# Mutating a nanobody against an MmcQ/YjbR family protein

The target is an MmcQ/YjbR family DNA-binding protein from Bacteroidota.

Target sequence: MDVFYSPYLNFLRQTVEHLPAVTEKLCFETPAFYVNDKLFARIREDGETLVINTEERDKWIEEDPDTFYITDHYLKSKYMLISLSSVKQVTLKELLTRAWKNRAPKKLLKLFEENNE

Starting nanobody: DVQLVESGGGLVQAGGSLRLSCAASGFSVGNYAVYWGRQAPGKGREWVSGIYHIEGMTAYAKSVKGRFTISRDNAKNTLYLQMNNLKPEDTALYYCARPGTGLNRDWYWGQGTQVTVSS

Backbone model:
């Protein structure tokens, strides 16, 4: 039946569970992760593509365009697409943390950095 | 340049075992999610198993869980499907596949290897 499914969803949840004040809600009927009501990552309807906030989009796309990319919809945004079927686990964890930092309010970010140096 | 070539199919009696291989070229099997599927005569294609580049992630269709095991050998760039306790219902053309990535959303498919399970 037409229930949303992604083999990556539990991995994504586990990865962000240690980040403060993350909430999960639906965005365009698929799971999405927020901090302070600001989206930092969501999985698309195909269950294979992650939309993620990033300040270094051009760098990632240049390094691995088979994994990191955009479509015209995202051209004027601070979001990038990730092919979950090819992204390295270590890179995905780092990108999720950076995306959270980009969207976290300064007070929360300061507390996070003090607990992790 | 991406190619997937299956082998190891054949005729086997019910209750028997068989190991399928999928030799990959044009990409490293350790860096991508890769799948086994099958198609029985007169039926649609059925997903069988997946192994993911995220360590520890494998998945199986309910009909084969506990009997089939997916694995890979990164040094040989080869995907395997160990099939135990085979049933006549497992008779099918077995193929491996890799999803498209980036802007190229086209899947890559092997030609398949036939598995026939006699009663």
């Amino acid at each position: 039946m037409d229930v949303f499914y992604s083999p990556y969803l539990n991995f994504l949840r586990q990865t962000v569970e240690h980040l403060p004040a993350v909430t999960e809600k639906l965005c365009f009927e698929t799971p999405a992760f927020y901090v302070n009501d600001k989206l930092f990552a969501r999985i698309r309807e195909d269950g294979e593509t992650l939309v993620i906030n990033t300040e270094e989009r051009d760098k990632w796309i240049e390094e691995d365009p088979d994994t990191f990319y955009i479509t015209d919809h995202y051209l004027k945004s601070k979001y990038m697409l990730i092919s979950l079927s090819s992204v390295k686990q270590v890179t995905l964890k780092e990108l999720l943390t950076r995306a959270w930092k980009n969207r976290a309010p300064k007070k929360l970010l300061k507390l996070f950095e003090e607990n992790n140096e | 340049d991406v190619q997937l070539v299956e082998s190891g199919g054949g005729l086997v009696q019910a209750g028997g075992s068989l190991r399928l291989s999928c030799a990959a070229s044009g990409f490293s099997v350790g860096n991508y999610a890769v799948y086994w599927g099958r198609q029985a005569p007169g039926k649609g294609r059925e997903w069988v198993s997946g192994i993911y580049h995220i360590e520890g992630m494998t998945a199986y269709a309910k009909s084969v869980k506990g009997r089939f095991t997916i694995s890979r050998d990164n040094a040989k760039n080869t995907l395997y499907l160990q099939m135990n306790n085979l049933k006549p219902e497992d008779t099918a053309l077995y193929y491996c596949a890799r999803p498209g990535t980036g802007l190229n959303r086209d899947w890559y498919w092997g030609q398949g290897t036939q598995v026939t399970v006699s009663s």

All structures here, and all judgments of whether binding strengthens, weakens or holds, are computed rather than measured.

## 1. What comes of mutating glutamate 55 to glycine?

The binder's Glu55, in CDR2 (each chain is numbered sequentially), hydrogen-bonds through its backbone to the target's Gln89. The design ranks higher than the start and becomes the parent, on which later designs are built and judged. Gly55 keeps that bond, which needs no side chain, and the binder's Arg105 gains one to target Ser83, though its Met57 loosens from Pro7. Glycine may let the loop turn more comfortably.

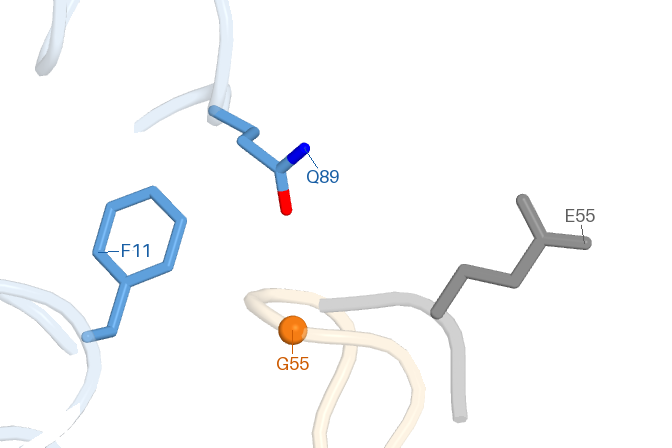
Glutamate 55 to glycine near target Phe11 and Gln89, with the old side chain overlaid in gray, the new residue orange and the target blue. Dashes in these pictures mark polar contacts in a single prediction; some don't hold up in repeat predictions, and the text doesn't count them.

## 2. How does proline 99 to glycine fare?

Pro99, in CDR3, only grazes the target's Ser85. The ranking hardly moves, so the parent stays. Gly99 makes no lasting contact, suggesting that the proline ring contributes little here.

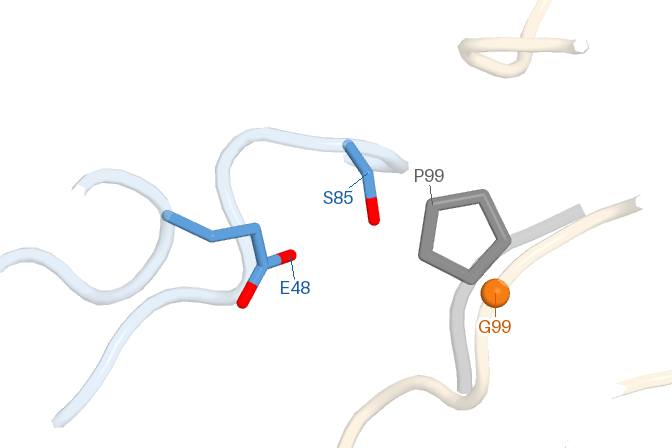
Proline 99 to glycine beside target Glu48 and Ser85.

## 3. What about histidine 53, threonine 101 and arginine 105 each to tyrosine, with methionine 57 to tryptophan?

In CDR2, His53 hydrogen-bonds to the target backbone at Leu84, Ser85 and Val87, and Met57 brushes Pro7. In CDR3, Thr101 bonds to target Asp66 and Arg105 to Ser83. This design ranks far lower, and no reliable complex is predicted. The large rings may crowd a close polar fit, but none can be blamed individually.

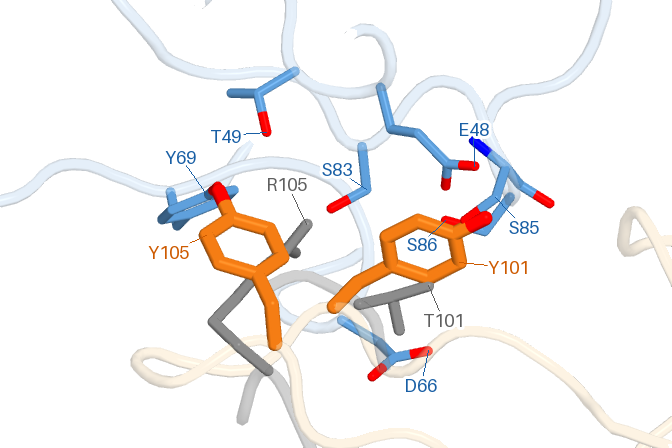
Arginine 105 and threonine 101 to tyrosine, laid onto the parent's pose near target Asp66, Tyr69 and Ser83.

## 4. What does glycine 102 to leucine do?

The backbone of Gly102, in CDR3, hydrogen-bonds to the target's Ser83 and to the backbone of its Asp66. With leucine the design ranks far lower, and its placement becomes uncertain. So close an approach between backbones probably leaves little room for a large side chain.

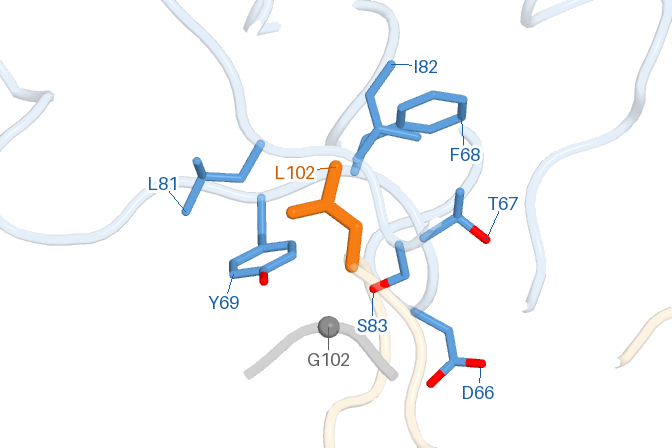
Glycine 102 to leucine, laid onto the parent's pose among target Asp66, Tyr69 and Ser83.

## 5. Where does threonine 101 to aspartate rank?

Thr101 hydrogen-bonds to both the backbone and side chain of target Asp66, and rests against Ser83 and Ser86. The mutant ranks far lower than the parent, with no dependable binding mode. A negative charge beside Asp66 would plausibly be repelled.

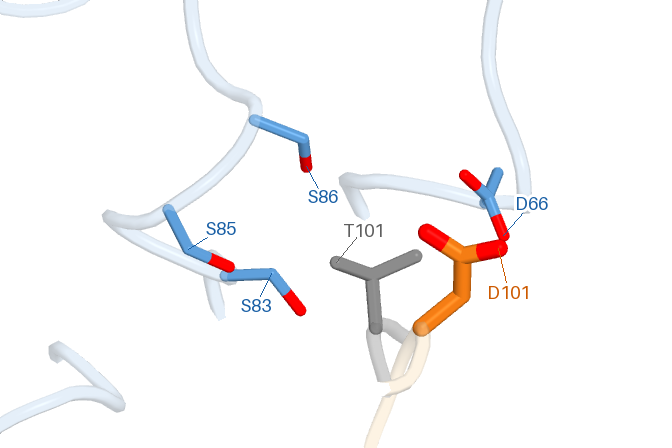
Threonine 101 to aspartate, laid onto the parent's pose near target Asp66, Ser83 and Ser86.

## 6. What follows from alanine 33 to glutamine?

Ala33, in CDR1, lies against the target's Ser85, and their backbones share a hydrogen bond. Glutamine ranks far lower, and the binder cannot be placed with confidence. The space probably suits a methyl group but not a long side chain.

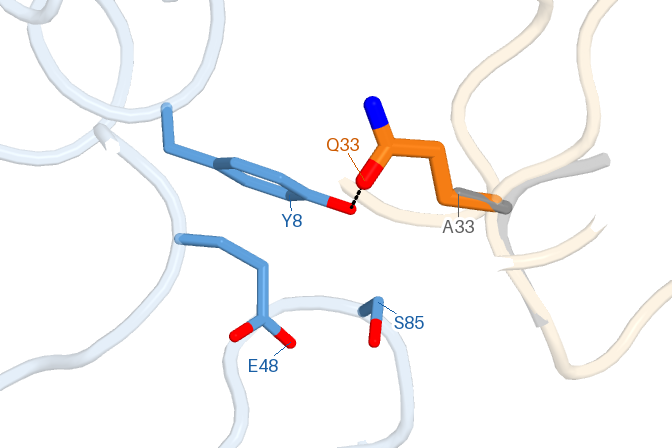
Alanine 33 to glutamine near target Tyr8, Glu48 and Ser85.

## 7. How do alanine 33 to glutamate, tyrosine 35 to alanine, isoleucine 54 to alanine and methionine 57 to threonine combine?

Ala33 pairs with target Ser85, and CDR2's Ile54 nestles against target Tyr8 and Phe11. The binder's Tyr35 and Met57 skim Tyr8 and Pro7, respectively. Together the mutations rank far lower and yield no trustworthy complex. Crowding at 33 would echo design 6, though lost hydrophobic contact at 54 could also matter.

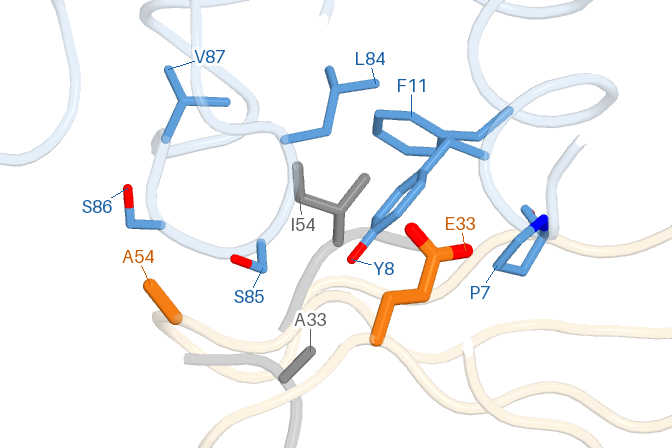
Alanine 33 to glutamate and isoleucine 54 to alanine near target Tyr8, Phe11 and Ser85.

## 8. What is the effect of tyrosine 35 to leucine?

Tyr35, in CDR1, just reaches the target's Tyr8. The design ranks about level with the parent and is not kept. Leu35 has no steady partner. The binder's Ile54 gains contact with target Gln89, while hydrogen bonds from His53 to target Leu84 and from Arg105 to target Ser83 disappear, perhaps offsetting the gain.

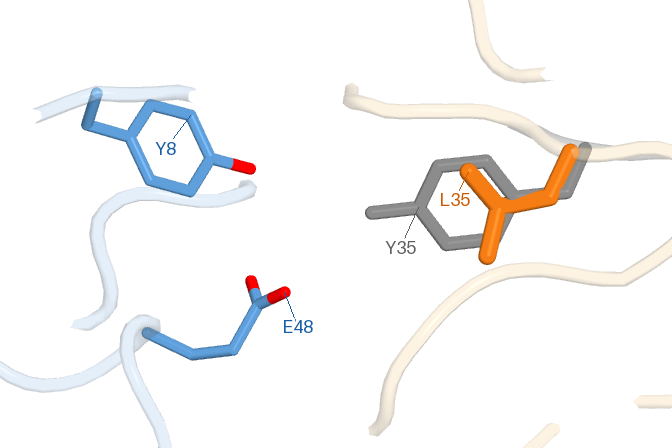
Tyrosine 35 to leucine near target Tyr8 and Glu48.

## 9. What happens with histidine 53 to asparagine?

His53 sits against target Ser85 and Ser86 and bonds to the backbone of Leu84, Ser85 and Val87. This design ranks far higher and becomes the parent. Asn53 keeps the bonds to Leu84 and Val87, and trades the Ser85 bond for one to target Tyr8. Its compact amide both donates and accepts hydrogen bonds, which seems to suit bridging this loop and the neighboring helix.

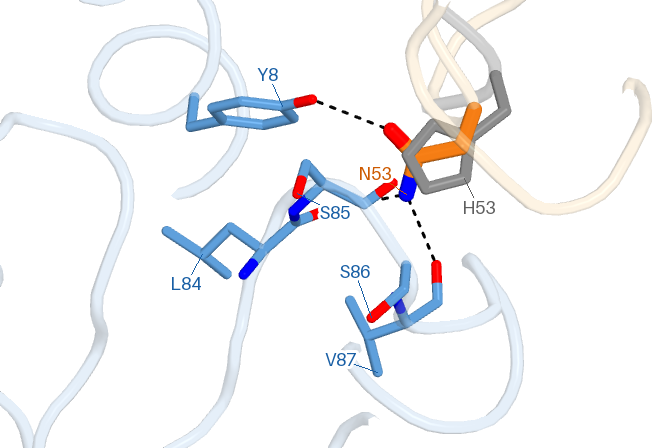
Histidine 53 to asparagine among target Tyr8, Leu84, Ser85 and Val87.

## 10. How does glycine 102 to tryptophan compare?

Gly102 ties the CDR3 backbone to target Asp66 and Ser83. Tryptophan ranks far lower. It keeps the Asp66 bond and lies against target Tyr69 and Thr71, but loses the Ser83 bond, and the binder's Tyr32 and Thr101 each lose a bond to Asp66. The added surface apparently cannot repay the disturbed polar network.

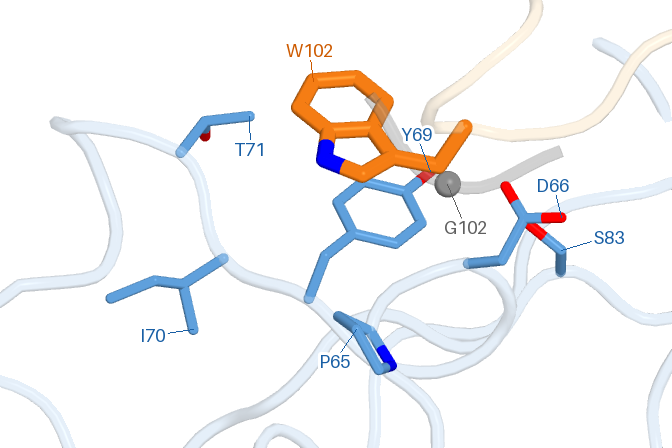
Glycine 102 to tryptophan near target Asp66, Tyr69, Thr71 and Ser83.

## 11. What does glycine 56 to aspartate do?

Gly56, in CDR2, has no stable contact with the target. The rank is essentially unchanged, and the parent is retained. Asp56 finds no partner either, which probably explains why the charge is tolerated.

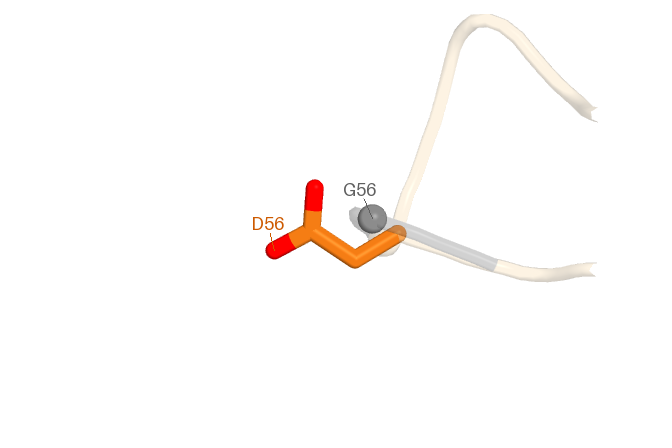
Glycine 56 to aspartate, with no target residue near enough to draw.

## 12. What comes of asparagine 31 to serine?

Asn31, in CDR1, lightly touches target Ser85, Ser86 and Lys88. Mutant and parent rank about equally, so the parent stands. Ser31 still brushes both serines, and either small polar residue seems adequate at this edge.

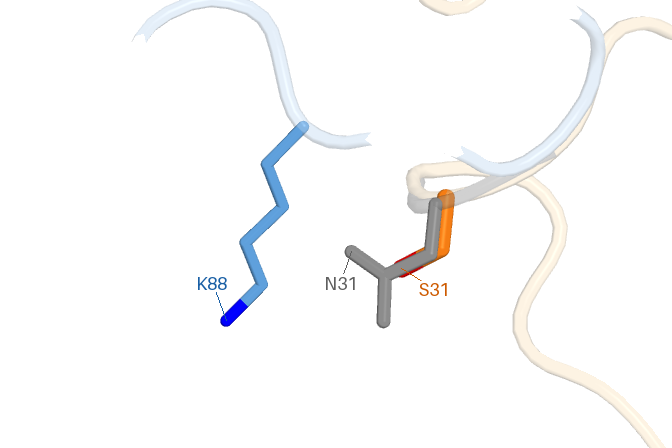
Asparagine 31 to serine near target Lys88.

## 13. What about tyrosine 32 to histidine, arginine 98 to lysine, threonine 101 to arginine and glycine 102 to isoleucine?

These binder residues converge on target Asp66: Tyr32 from CDR1 and Thr101 and Gly102 from CDR3 hydrogen-bond to it, while Arg98 grazes it. The combination ranks far lower, with no convincing placement. Bulk at 102 could be enough, given designs 4 and 10, but the effects are not separated.

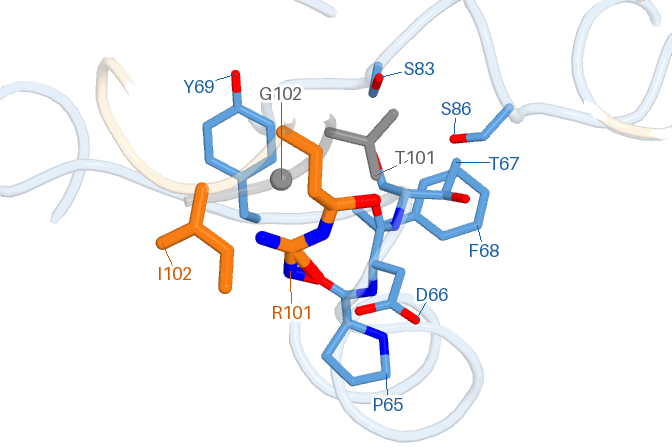
Threonine 101 to arginine and glycine 102 to isoleucine near target Asp66, Tyr69 and Ser83.

## 14. How do asparagine 31 to aspartate, methionine 57 to valine, leucine 103 to proline and tryptophan 107 to phenylalanine fare?

Asn31 skims target Lys88, and Met57 rests on Pro7. In CDR3, Leu103 leans on target Tyr69, while Trp107 has no steady contact. The design ranks lower. Asp31 forms a salt bridge with Lys88 and Pro103 still meets Tyr69, but Val57 scarcely reaches Pro7, and the binder's Tyr32 loses its bond to Asp66. These losses may outweigh the new charge pair.

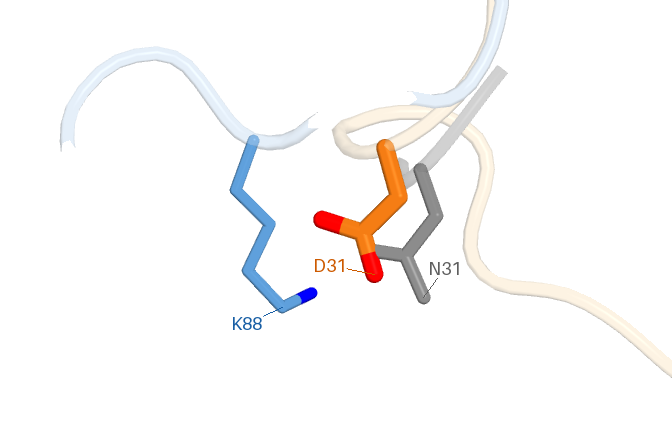
Asparagine 31 to aspartate beside target Lys88.

## 15. Where does valine 34 to methionine rank?

Val34, in CDR1, makes no regular contact with the target. The design ranks alongside the parent and is not carried forward. Met34 also stays out of the interface, the likely reason it matters so little.

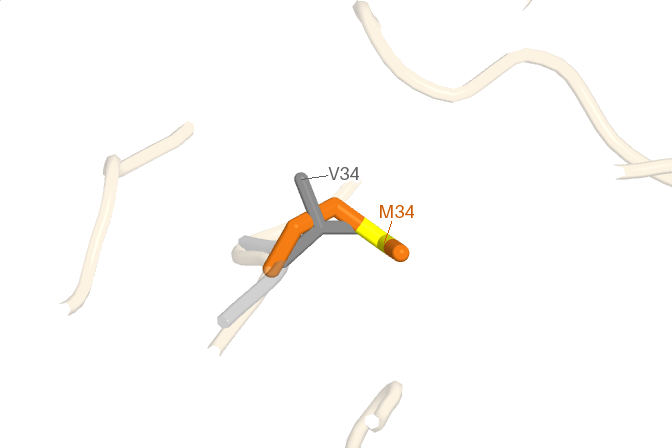
Valine 34 to methionine, with no target residue close enough to show.

## 16. What follows from asparagine 31 to tyrosine, tyrosine 32 to serine, tyrosine 52 to tryptophan and asparagine 53 to glutamine?

In CDR1, Asn31 brushes target Lys88 and Tyr32 bonds to Asp66. In CDR2, Tyr52 covers target Pro7 and Tyr8, and Asn53 links Tyr8 with Leu84 and Val87. The result ranks far lower. Tyr31 settles on Lys88 and Trp52 keeps the old contacts, but Ser32 bonds to the Ser85 backbone instead of Asp66, and Gln53 holds the target loop without bonding to Tyr8. Either missing bond could contribute.

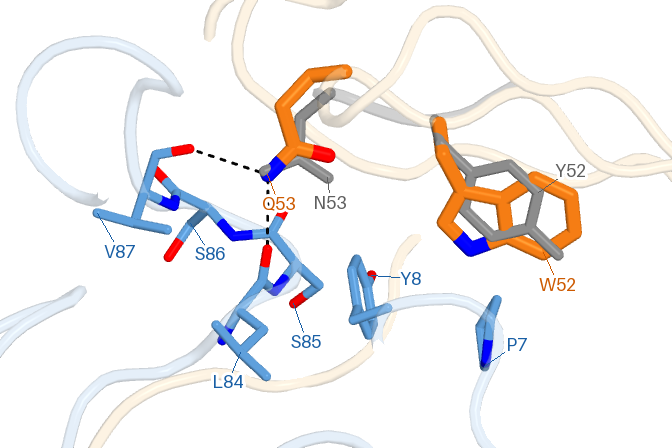
Asparagine 53 to glutamine and tyrosine 52 to tryptophan near target Pro7, Tyr8 and Leu84 through Val87.

## 17. How do tyrosine 52 to phenylalanine, asparagine 53 to leucine, glycine 55 to glutamate and methionine 57 to leucine combine?

Within CDR2, Tyr52 and Met57 meet target Pro7, Asn53 bonds to Tyr8, Leu84 and Val87, and Gly55 bonds to Gln89. This set ranks lower than the parent. Phe52, Glu55 and Leu57 preserve their predecessors' contacts, whereas Leu53 merely rests against target Ser86. Losing the amide's hydrogen bonds is a plausible cause, as is reversing the mutation from design 1.

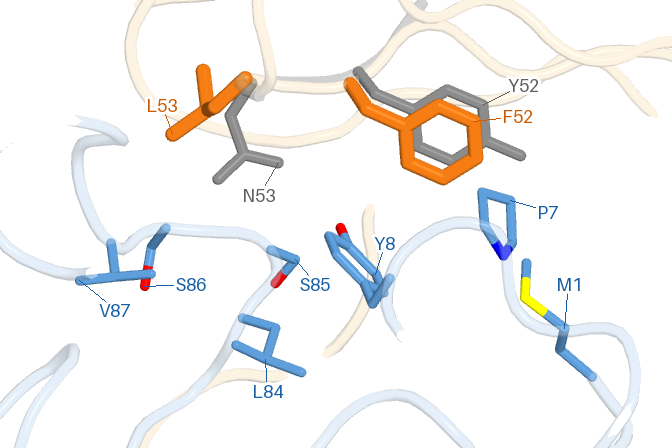
Asparagine 53 to leucine and tyrosine 52 to phenylalanine near target Met1, Pro7, Tyr8 and Ser86.

## 18. What about tyrosine 32 to aspartate, tyrosine 52 to alanine, arginine 98 to serine and glycine 100 to methionine?

Tyr32 bonds to target Asp66, and Tyr52 covers Pro7 and Tyr8. In CDR3, Arg98 grazes Asp66, while Gly100 skims target Glu48 and Ser85. The design ranks far lower and has no reliably predicted position. Removing both rings and putting an acid near Asp66 may each hurt, though neither effect is isolated.

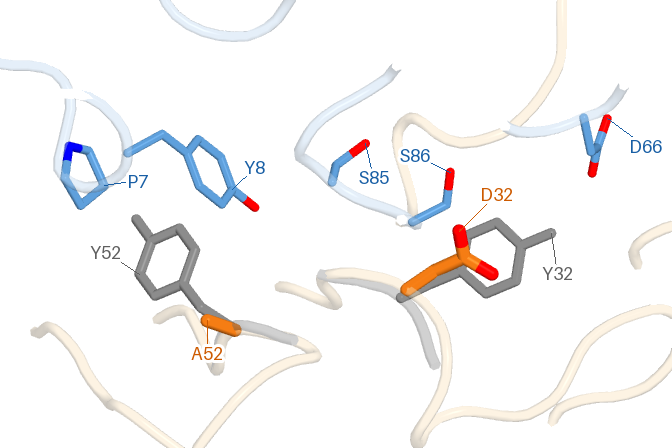
Tyrosine 52 to alanine and tyrosine 32 to aspartate, laid onto the parent's pose near target Pro7, Tyr8 and Asp66.

## 19. What happens with glycine 30 to serine, asparagine 31 to serine, glycine 56 to aspartate and tryptophan 107 to tyrosine?

Asn31 brushes target Ser85, Ser86 and Lys88, and the other three lack steady contacts. The design ranks higher and becomes the parent. Tyr107 hydrogen-bonds to target Glu48, as does the binder's Tyr35, with Pro99 packed alongside. Arg105 gives up a salt bridge to Glu48 and bonds to target Thr49. The new hydroxyl at 107 is a plausible cause, since the mutations at 31 and 56 are neutral alone, but it is never tested separately.

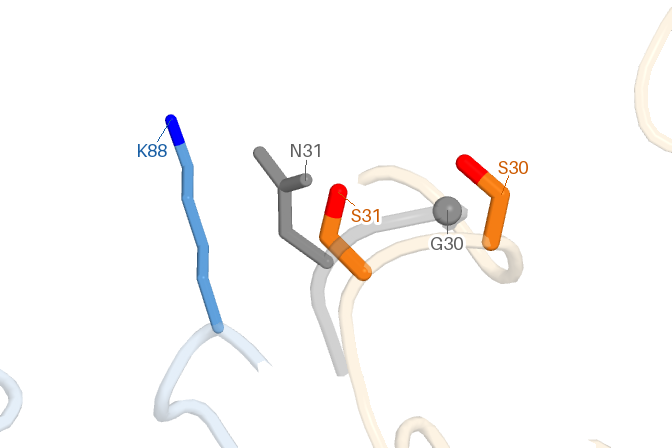
Asparagine 31 and glycine 30 to serine near target Lys88.

## What does this target want from a binder?

Design 19 is the best overall, ranking far higher than the start with a confidently predicted interface. Besides its own four mutations, it carries glutamate 55 to glycine and histidine 53 to asparagine.

Final nanobody: DVQLVESGGGLVQAGGSLRLSCAASGFSVSSYAVYWGRQAPGKGREWVSGIYNIGDMTAYAKSVKGRFTISRDNAKNTLYLQMNNLKPEDTALYYCARPGTGLNRDYYWGQGTQVTVSS

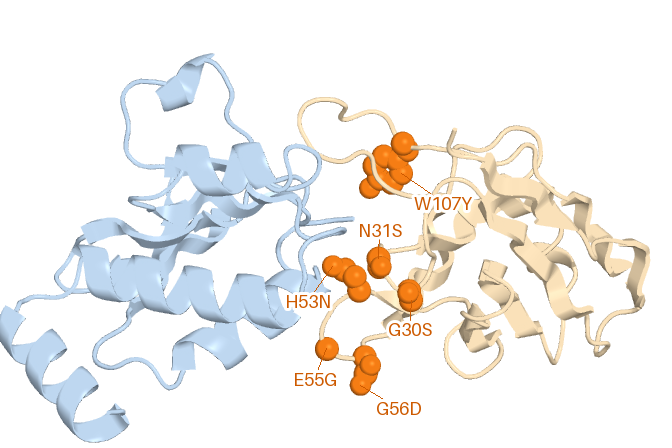
The final complex, with the target pale blue, the binder pale orange and side chains that differ from the start as orange spheres.

The predictions favor compact residues against the target's loops. The binder's Asn53, the clearest single gain, joins target Tyr8 to the backbone of Leu84 and Val87. Small Ala33 and Gly102 allow backbone pairing with target Ser85 and Asp66, and the neutral hydroxyls of Tyr32 and Thr101 also engage Asp66. Glycine is preferred over glutamate at 55.

Around this core, the favored design lays aromatic or hydrophobic Tyr52, Ile54 and Met57 over the target's patch of Pro7, Tyr8 and Phe11, and Leu103 on its Tyr69. The binder's Tyr35 and Tyr107 offer hydroxyls to target Glu48, and Arg105 pairs with Asp46.

The predictions tolerate the single mutations tried at binder positions 31, 34, 35, 56 and 99. They disfavor long side chains at 33, bulk at 102, an acid at 101, and combinations that sacrifice hydrogen bonds to target Asp66 or Tyr8, even when new contacts appear elsewhere.